Designing an antibody Fv against a DUF2325 protein

The target is a DUF2325 domain-containing protein from Bacillota. Its site combines a charged loop with neighbouring strand and helix surfaces.

Target sequence: MSVVIVGGHDRMVARYKKICKSYKCKVKVFTQMRADFNKQIGSPDVLVLFTSTVSHKMVRCALDEVDSDRTDIVRCHTSSGTALTEILEECCCKCSKCGGKCDGESA

Starting Fv: VH: QVQLVQSGAEVKKPGASVKVSCKASGYIFTSNYIHWVRQAPGQGLEWMGRINPGFGNTKYAPRLQDRVTMTRDTSTSTVYMELSSLRSEDTAVYYCARLDLATKISYWGQGTTVTVSS VL: DVVMTQSPLSLPVTLGQPASISCKSSQSFLQLEADNFLHWFQQRPGQSPRRLIYKVSNRDSGVPDRFSGSGSGTDFTLKISRVEAEDVGVYYCMQSVQLPLTFGQGTRLEIK

In silico complex, binder last:
Amino acid sequence: MSVVIVGGHDRMVARYKKICKSYKCKVKVFTQMRADFNKQIGSPDVLVLFTSTVSHKMVRCALDEVDSDRTDIVRCHTSSGTALTEILEECCCKCSKCGGKCDGESA
Amino acid sequence: QVQLVQSGAEVKKPGASVKVSCKASGYIFTSNYIHWVRQAPGQGLEWMGRINPGFGNTKYAPRLQDRVTMTRDTSTSTVYMELSSLRSEDTAVYYCARLDLATKISYWGQGTTVTVSS
Amino acid sequence: DVVMTQSPLSLPVTLGQPASISCKSSQSFLQLEADNFLHWFQQRPGQSPRRLIYKVSNRDSGVPDRFSGSGSGTDFTLKISRVEAEDVGVYYCMQSVQLPLTFGQGTRLEIK
Repeated sequence: MSVVIVGGHDRMVARYKKICKSYKCKVKVFTQMRADFNKQIGSPDVLVLFTSTVSHKMVRCALDEVDSDRTDIVRCHTSSGTALTEILEECCCKCSKCGGKCDGESA
Repeated sequence: QVQLVQSGAEVKKPGASVKVSCKASGYIFTSNYIHWVRQAPGQGLEWMGRINPGFGNTKYAPRLQDRVTMTRDTSTSTVYMELSSLRSEDTAVYYCARLDLATKISYWGQGTTVTVSS
Repeated sequence: DVVMTQSPLSLPVTLGQPASISCKSSQSFLQLEADNFLHWFQQRPGQSPRRLIYKVSNRDSGVPDRFSGSGSGTDFTLKISRVEAEDVGVYYCMQSVQLPLTFGQGTRLEIK
């Protein structure tokens, strides 16, 4: 499962990546706007928007780039590691912290 | 030649369950969400939920959340929708659909009529 | 839930004349600039639905150019420039901004 995180604090990037790794998710984290941001978003399985820490321009760009019928878009006001963990529990699969595969092991 | 082919019509009594199948062909089964949409006689369309066939995770309409279960079998490229505790208002045609935007076309099953009568 | 309200619910049209269908959402999507996740579907008598328009104004493949969509904020419109006999059916808008996905009540287009 691939995850794109837009927003959050720069200090949290390593923690976001660690949390996503524990769910066997590939992650890209964008805390600031970049020149090629729209191309680097790609087609993730999950797009997480930490809305308290992100510009309207970044949100608009991310939403214009993804297909909401192929990407699960999650808006979250807080940007804590706990908030990300709860999002991944809901979006990824039932095997949270065990390191095992989810029930639908086909992917 | 993407196709979604659904199981046949069902007649059920109140309180029973129904499980409708939708077999996908002509594309990579795990690459797209499958939605379930129903339509009561003479009524509009109601979204029931969706499944990601790759990971098996689901999202359900809150009104149906405690009665609906969607599953898939990757070996047969088939998704299933099960609705329990049936009521007469569940009488409808049930559709599976692939609605992604990248292909610029929607694909729908032929529909499955479920009739709930005492 | 986001409620989508269509008007009119019944639309008798003379063959060859234009038709216009309105769809209004109960919530504005402008707070996150996401108001382009509005789509239009057609269901001909006895058939499965098909998508006509995605993201407000983009026609799906094979949809005739007499169909067009427009709108923003809470107000969206589907137009048919010249109605043909094959256009008889029920038209639905649908939003995909947030779950649950919701359809309008439908607009029945008939030739009078």

Numbering is sequential along each chain. Binder residues carry VH or VL, and unprefixed residues belong to the target. At the start, VH CDR-H1 and CDR-H3 meet the loop at D67, D69 and R70, CDR-H2 reaches M1, D45, D72 and E90, and VL CDR-L1 meets helical L63.

All structures and binding outcomes here are computed, not measured. Each design adds a substitution to the best design so far, the incumbent, and is compared with it.

Design 1. How does VL F37V alter the interaction with the target?

Prediction: The interaction is diminished. VL F37, in CDR-L1, rests against L63, and the shorter valine probably cannot cover this hydrophobic side chain as well. The variant has no reliably modelled binding arrangement, so its contacts are unknown.

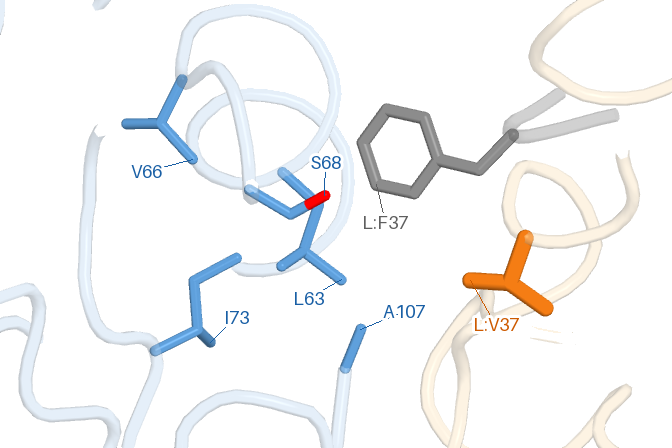
VL F37V with the old side chain in gray, the new in orange, and target residues including L63, V66 and I73 in blue. Only one of the repeated predictions is pictured each time, with dashes for its possible hydrogen bonds; the description keeps to bonds found in a majority of the models.

Design 2. How would you characterise the impact of VH L99H on the bound state?

Prediction: The bound state is destabilised. VH L99, in CDR-H3, only grazes D69. A polar ring may disturb the shape of this CDR, but the variant cannot be placed with confidence, and contacts do not settle the cause.

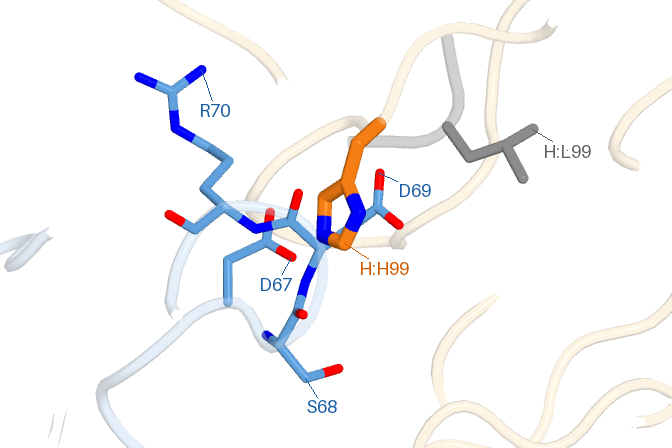
VH L99H superimposed on the earlier complex, with D67, S68, D69 and R70.

Design 3. Does VL E33Y retain, exceed or fall short of the incumbent's binding?

Prediction: It exceeds it, and the substitution is carried forward. The CDR-L1 glutamate makes only glancing contact with H56 and R60. With the Fv repositioned, tyrosine hydrogen-bonds to H56 and lies against H56 and V59. A ring with a polar tip seems to suit this helix.

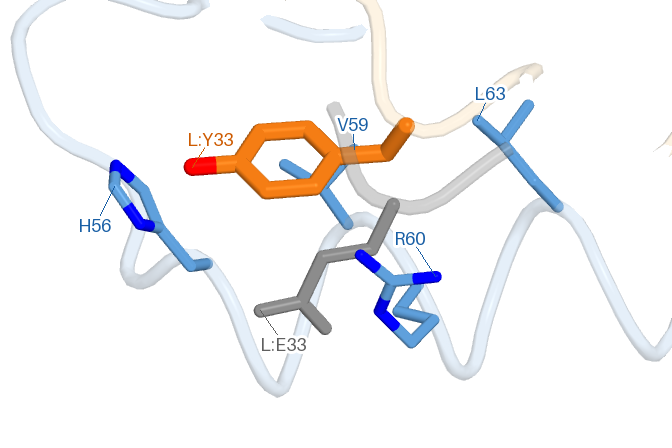
VL E33Y with H56, V59, R60 and L63.

Design 4. Does VL L101R help, hurt or make no difference?

Prediction: It is roughly neutral, so leucine stays. This CDR-L3 position trades contact with A107 for a salt bridge to D69. The Fv shifts, VH Y33 gains a hydrogen bond to D72, and VH D100 no longer sits near the like charge of D69. However, VH L99 loses its backbone hydrogen bond to D69. The gains and losses may cancel.

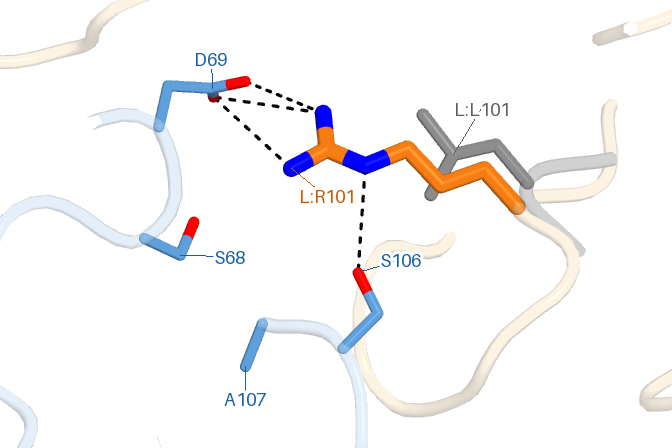
VL L101R with S68, D69, S106 and A107.

Design 5. What does VH G54K do to the interaction?

Prediction: The interaction is enhanced, and this becomes the incumbent. The CDR-H2 glycine has no steady target contact, whereas lysine reaches D45 and forms a salt bridge. VL Y33 also gains contact with T51. Pairing opposite charges from an unused position plausibly explains the benefit.

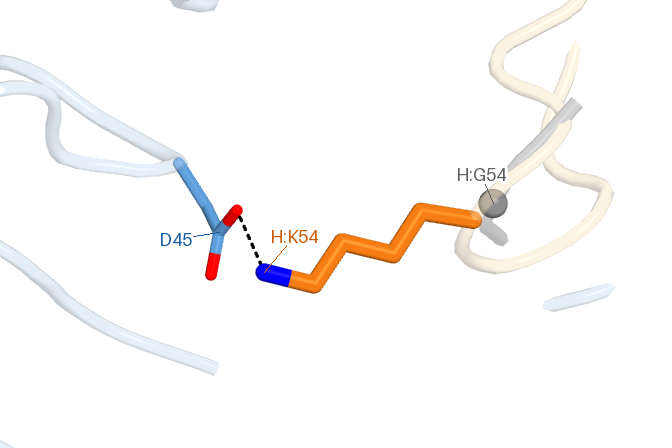
VH G54K with D45.

Design 6. How does VH Y33L affect the bound state?

Prediction: It is destabilised. The CDR-H1 tyrosine lies against D69 and R70 and hydrogen-bonds to the D72 backbone. Leucine keeps the D69 contacts, including a hydrogen bond between backbones, but loses the rest. VH N57 gains a hydrogen bond to D72, while VL L32 loses its backbone bond to R75 and VL Y33 leaves T51. Hydrophobicity alone seems insufficient here.

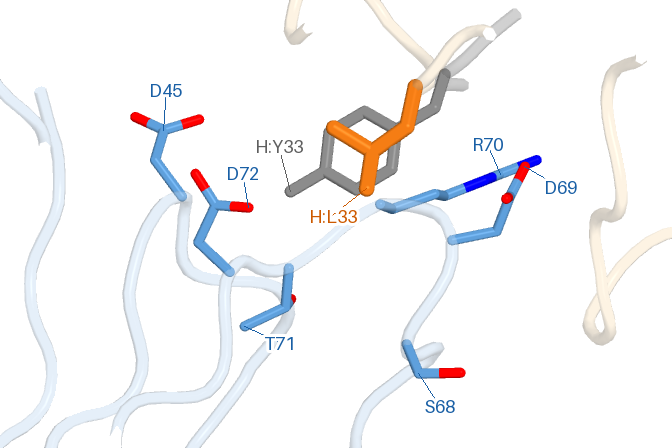
VH Y33L with D69, R70, T71 and D72.

Design 7. How does the binding of VH Y33D compare with the incumbent's?

Prediction: It falls far short. No dependable bound structure emerges. Aspartate removes the ring that covers D69 and R70, and its negative charge is probably repelled by D69 and D72.

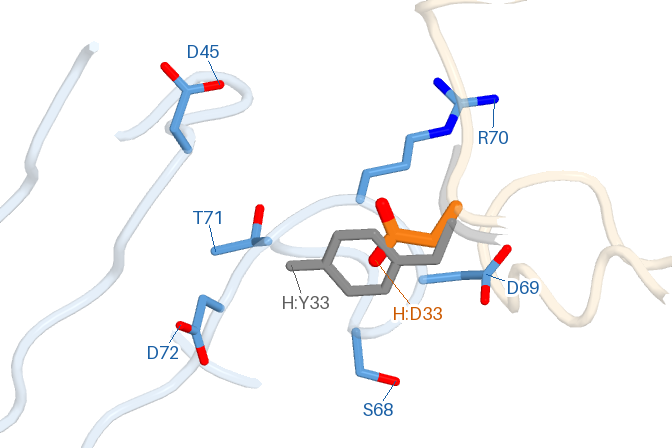
VH Y33D superimposed on the earlier complex, with D69, R70, T71 and D72.

Design 8. Is VH Y33S helpful, harmful or neutral?

Prediction: It hurts. Serine keeps the D69 contacts and adds a hydrogen bond to that residue's backbone, but gives up R70 and D72. The Fv moves, VH N57 bonds to D72, VH R98 approaches the like charge of R70, and VL Y33 loses its hydrogen bond to H56. A small polar group apparently cannot replace the ring's surface.

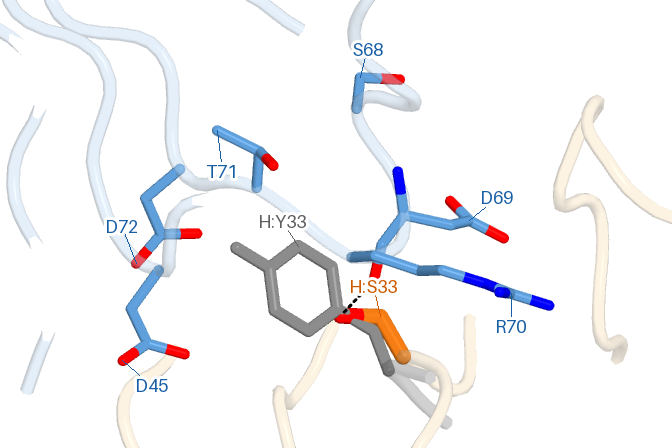
VH Y33S with D69, R70, T71 and D72.

Design 9. How does VH S31W alter the interaction?

Prediction: The interaction is diminished. Serine and tryptophan alike only brush R70 from this CDR-H1 position. The added bulk finds no new partner, and the contacts do not explain the decline.

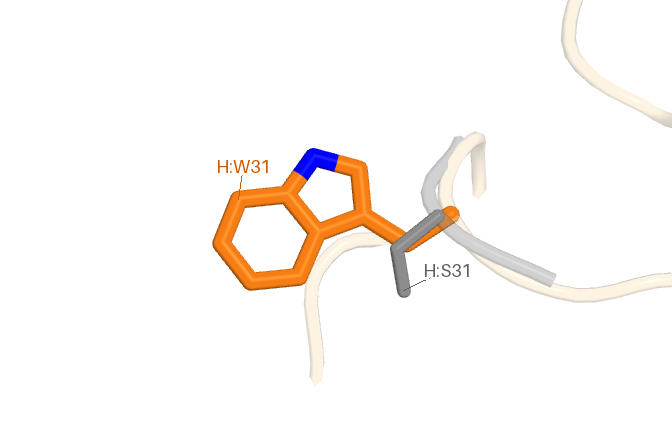
VH S31W, with no target residue near enough to be drawn.

Design 10. What is the impact of VH L99N on the bound state?

Prediction: It is destabilised. In the current incumbent, the VH L99 backbone hydrogen-bonds to D69. Asparagine only skims D69, and neighbouring VH D100 loses its own backbone bond to that residue, although it also escapes the like charge. With histidine also faring worse, leucine may help hold CDR-H3 in shape.

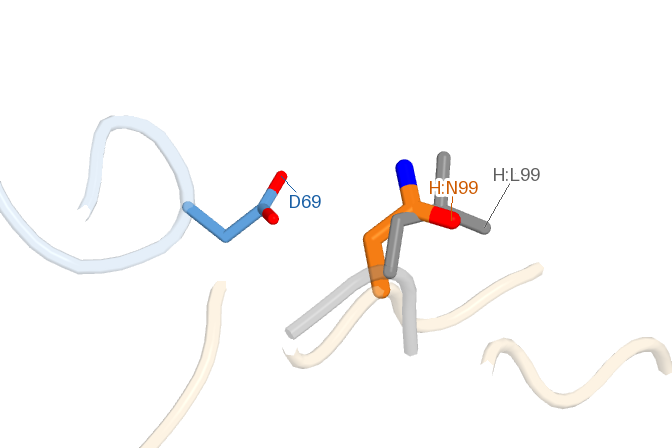
VH L99N with D69.

Design 11. Does VH Y33F retain, exceed or fall short of the incumbent's binding?

Prediction: It far exceeds it, and the substitution is carried forward. Removing the hydroxyl costs the hydrogen bond to the D72 backbone, but the Fv resettles with the ring along D69, R70, T71 and D72, keeping the backbone bond to D69. VH N57 gains a hydrogen bond to D72. That bond also appears with leucine and serine, so a closer aromatic fit is the likelier explanation.

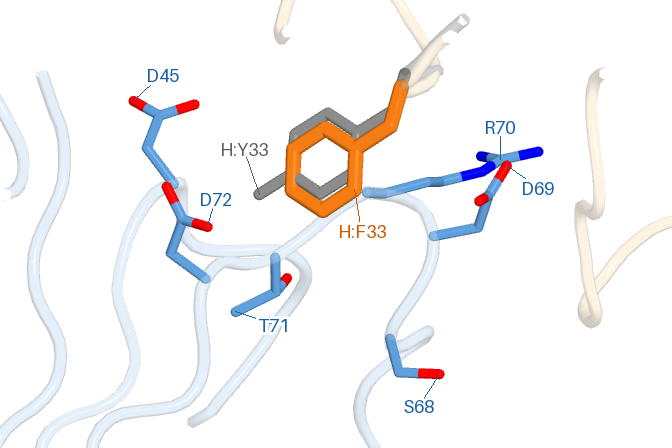
VH Y33F with D69, R70, T71 and D72.

Design 12. Does VH D100N help, hurt or make no difference?

Prediction: It hurts. The CDR-H3 aspartate sits near acidic D67 and D69 but forms a salt bridge with R70. Asparagine keeps the backbone bond to D69 and rests against it, removing both the repulsion and the bridge. The Fv shifts, and VH N32 loses its hydrogen bond to D69. The bridge appears to be worth more than the repulsion costs.

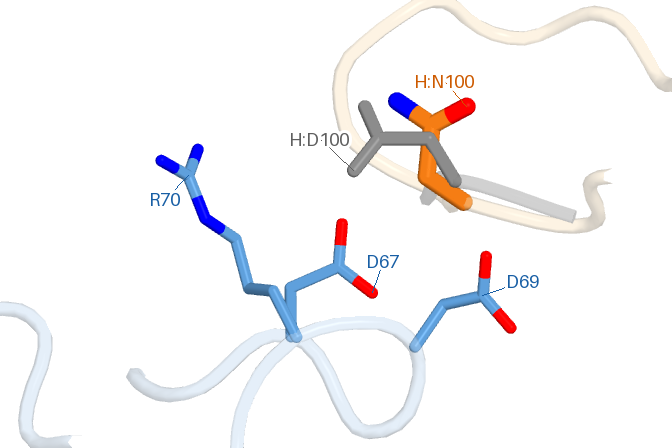
VH D100N with D67, D69 and R70.

Design 13. What does VH T103D do to the interaction?

Prediction: The interaction is diminished. The CDR-H3 threonine hardly reaches R70, whereas aspartate forms a salt bridge with it. The Fv moves, VL L99 gains contact and a backbone hydrogen bond with E105, and VH R98 comes near R70. That repulsion, or the cost of stripping water from aspartate, may outweigh the gains, but the contacts give no clear answer.

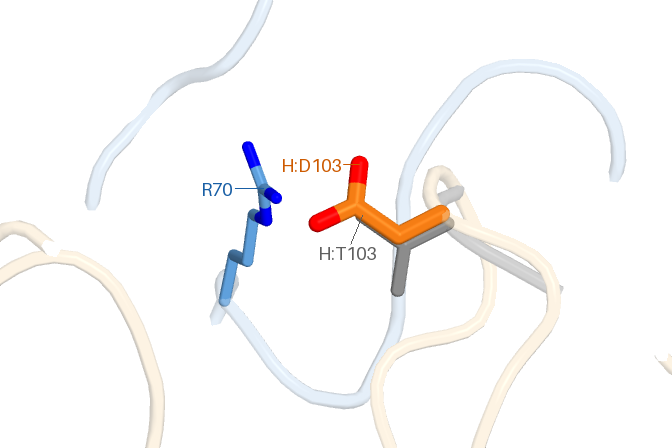
VH T103D with R70.

Design 14. How would you characterise the impact of VH F33R on the bound state?

Prediction: It is greatly destabilised. Arginine keeps contact with D69, T71 and D72, adding a salt bridge to D72 and hydrogen bonds to the S68 and T71 backbones. In the shifted complex, VH R50 and VL L99 also reach A107 and S106, respectively. But the ring's contact with R70 disappears, VH N32 loses its bond to D69, and VH R98 nears R70. Extra polar contacts seem a poor exchange for the aromatic fit.

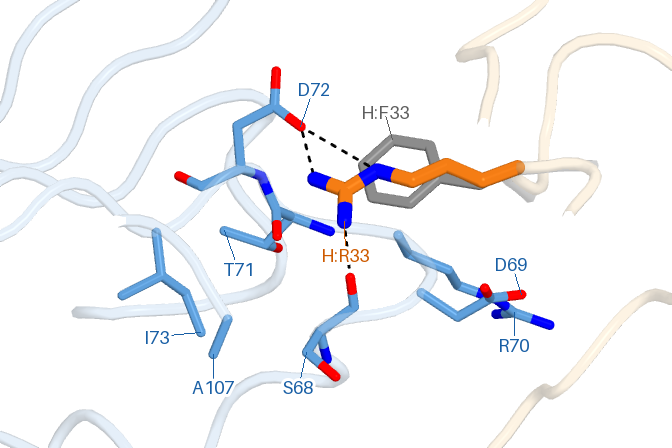
VH F33R with S68, D69, R70, T71 and D72.

Design 15. How does the binding of VH F55R compare with the incumbent's?

Prediction: It roughly retains it, and phenylalanine stays. The CDR-H2 ring lies against M1 and D45. Arginine still touches M1, forms salt bridges with D45 and D72, and hydrogen-bonds to the C91 backbone, while VH N52 gains a bond to D72. Partly burying a charge may cost about what these contacts return.

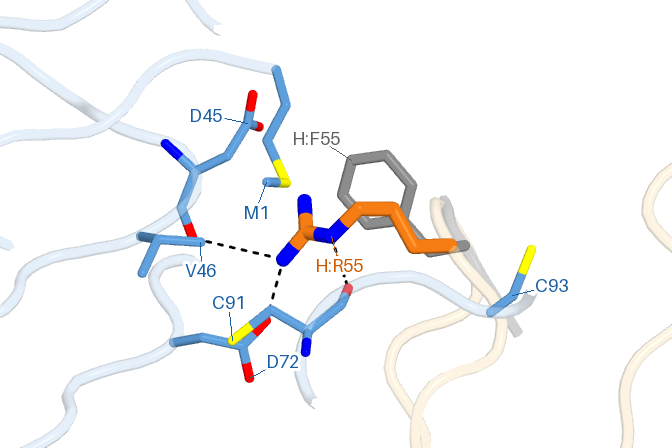
VH F55R with M1, D45, D72 and C91.

Design 16. Is VH D100R helpful, harmful or neutral?

Prediction: It hurts badly. The backbone bond to D69 survives, but the salt bridge to R70 gives way to adjacent positive charges. The Fv shifts, and VH N32 again loses its bond to D69. The decline from aspartate through asparagine to arginine suggests that R70 sets the charge preference here, despite its acidic neighbours.

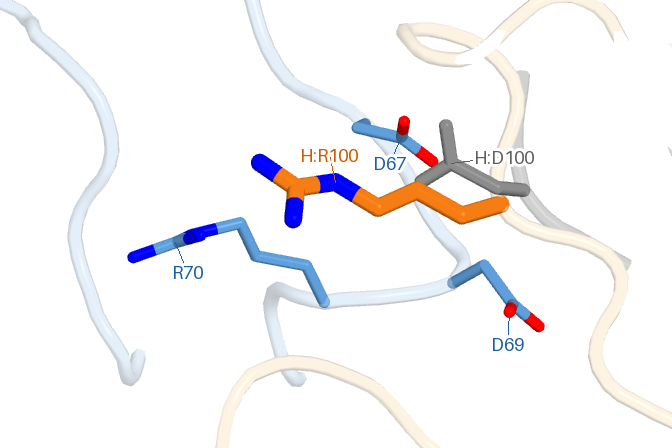
VH D100R with D67, D69 and R70.

The best overall is design 11, which combines VL E33Y, VH G54K and VH Y33F. It is predicted to bind far better than the starting Fv, and its interface is modelled with confidence.

Final Fv: VH: QVQLVQSGAEVKKPGASVKVSCKASGYIFTSNFIHWVRQAPGQGLEWMGRINPKFGNTKYAPRLQDRVTMTRDTSTSTVYMELSSLRSEDTAVYYCARLDLATKISYWGQGTTVTVSS VL: DVVMTQSPLSLPVTLGQPASISCKSSQSFLQLYADNFLHWFQQRPGQSPRRLIYKVSNRDSGVPDRFSGSGSGTDFTLKISRVEAEDVGVYYCMQSVQLPLTFGQGTRLEIK

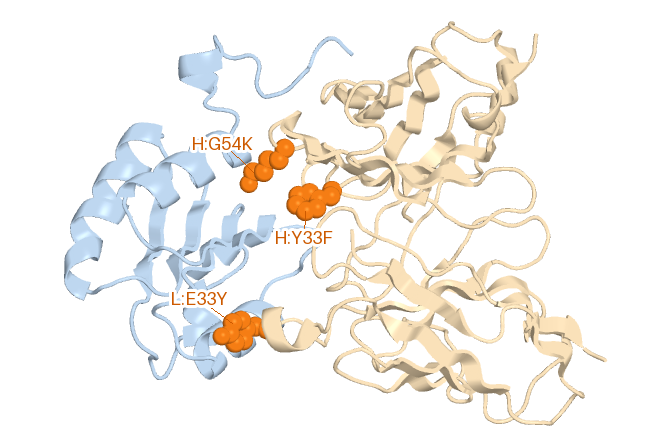
The final complex, with the target in pale blue, the binder in pale orange and the substituted side chains as orange spheres.

What does this target want from a binder? The predictions favor a close fit to the stretch from D67 to D72. Phenylalanine at VH 33 lies along it, leucine at VH 99 appears to support backbone bonding to D69, and aspartate at VH 100 pairs with R70. Around this core they favor lysine at VH 54 for D45, tyrosine at VL 33 for H56 and V59, and phenylalanine at VL 37 for L63. VH 55 and VL 101 tolerate arginine without clear gain. The salt bridges from VH R50 to D72, VH K59 to E90 and VL D35 to R60 are present but untested.

The predictions argue against non-aromatic and especially charged residues at VH 33, polar ones at VH 99, removing or reversing the charge at VH 100, shrinking VL 37, tryptophan at VH 31 and aspartate at VH 103. They favor a new salt bridge or hydrogen bond when it leaves the existing contacts intact and brings no like charges together.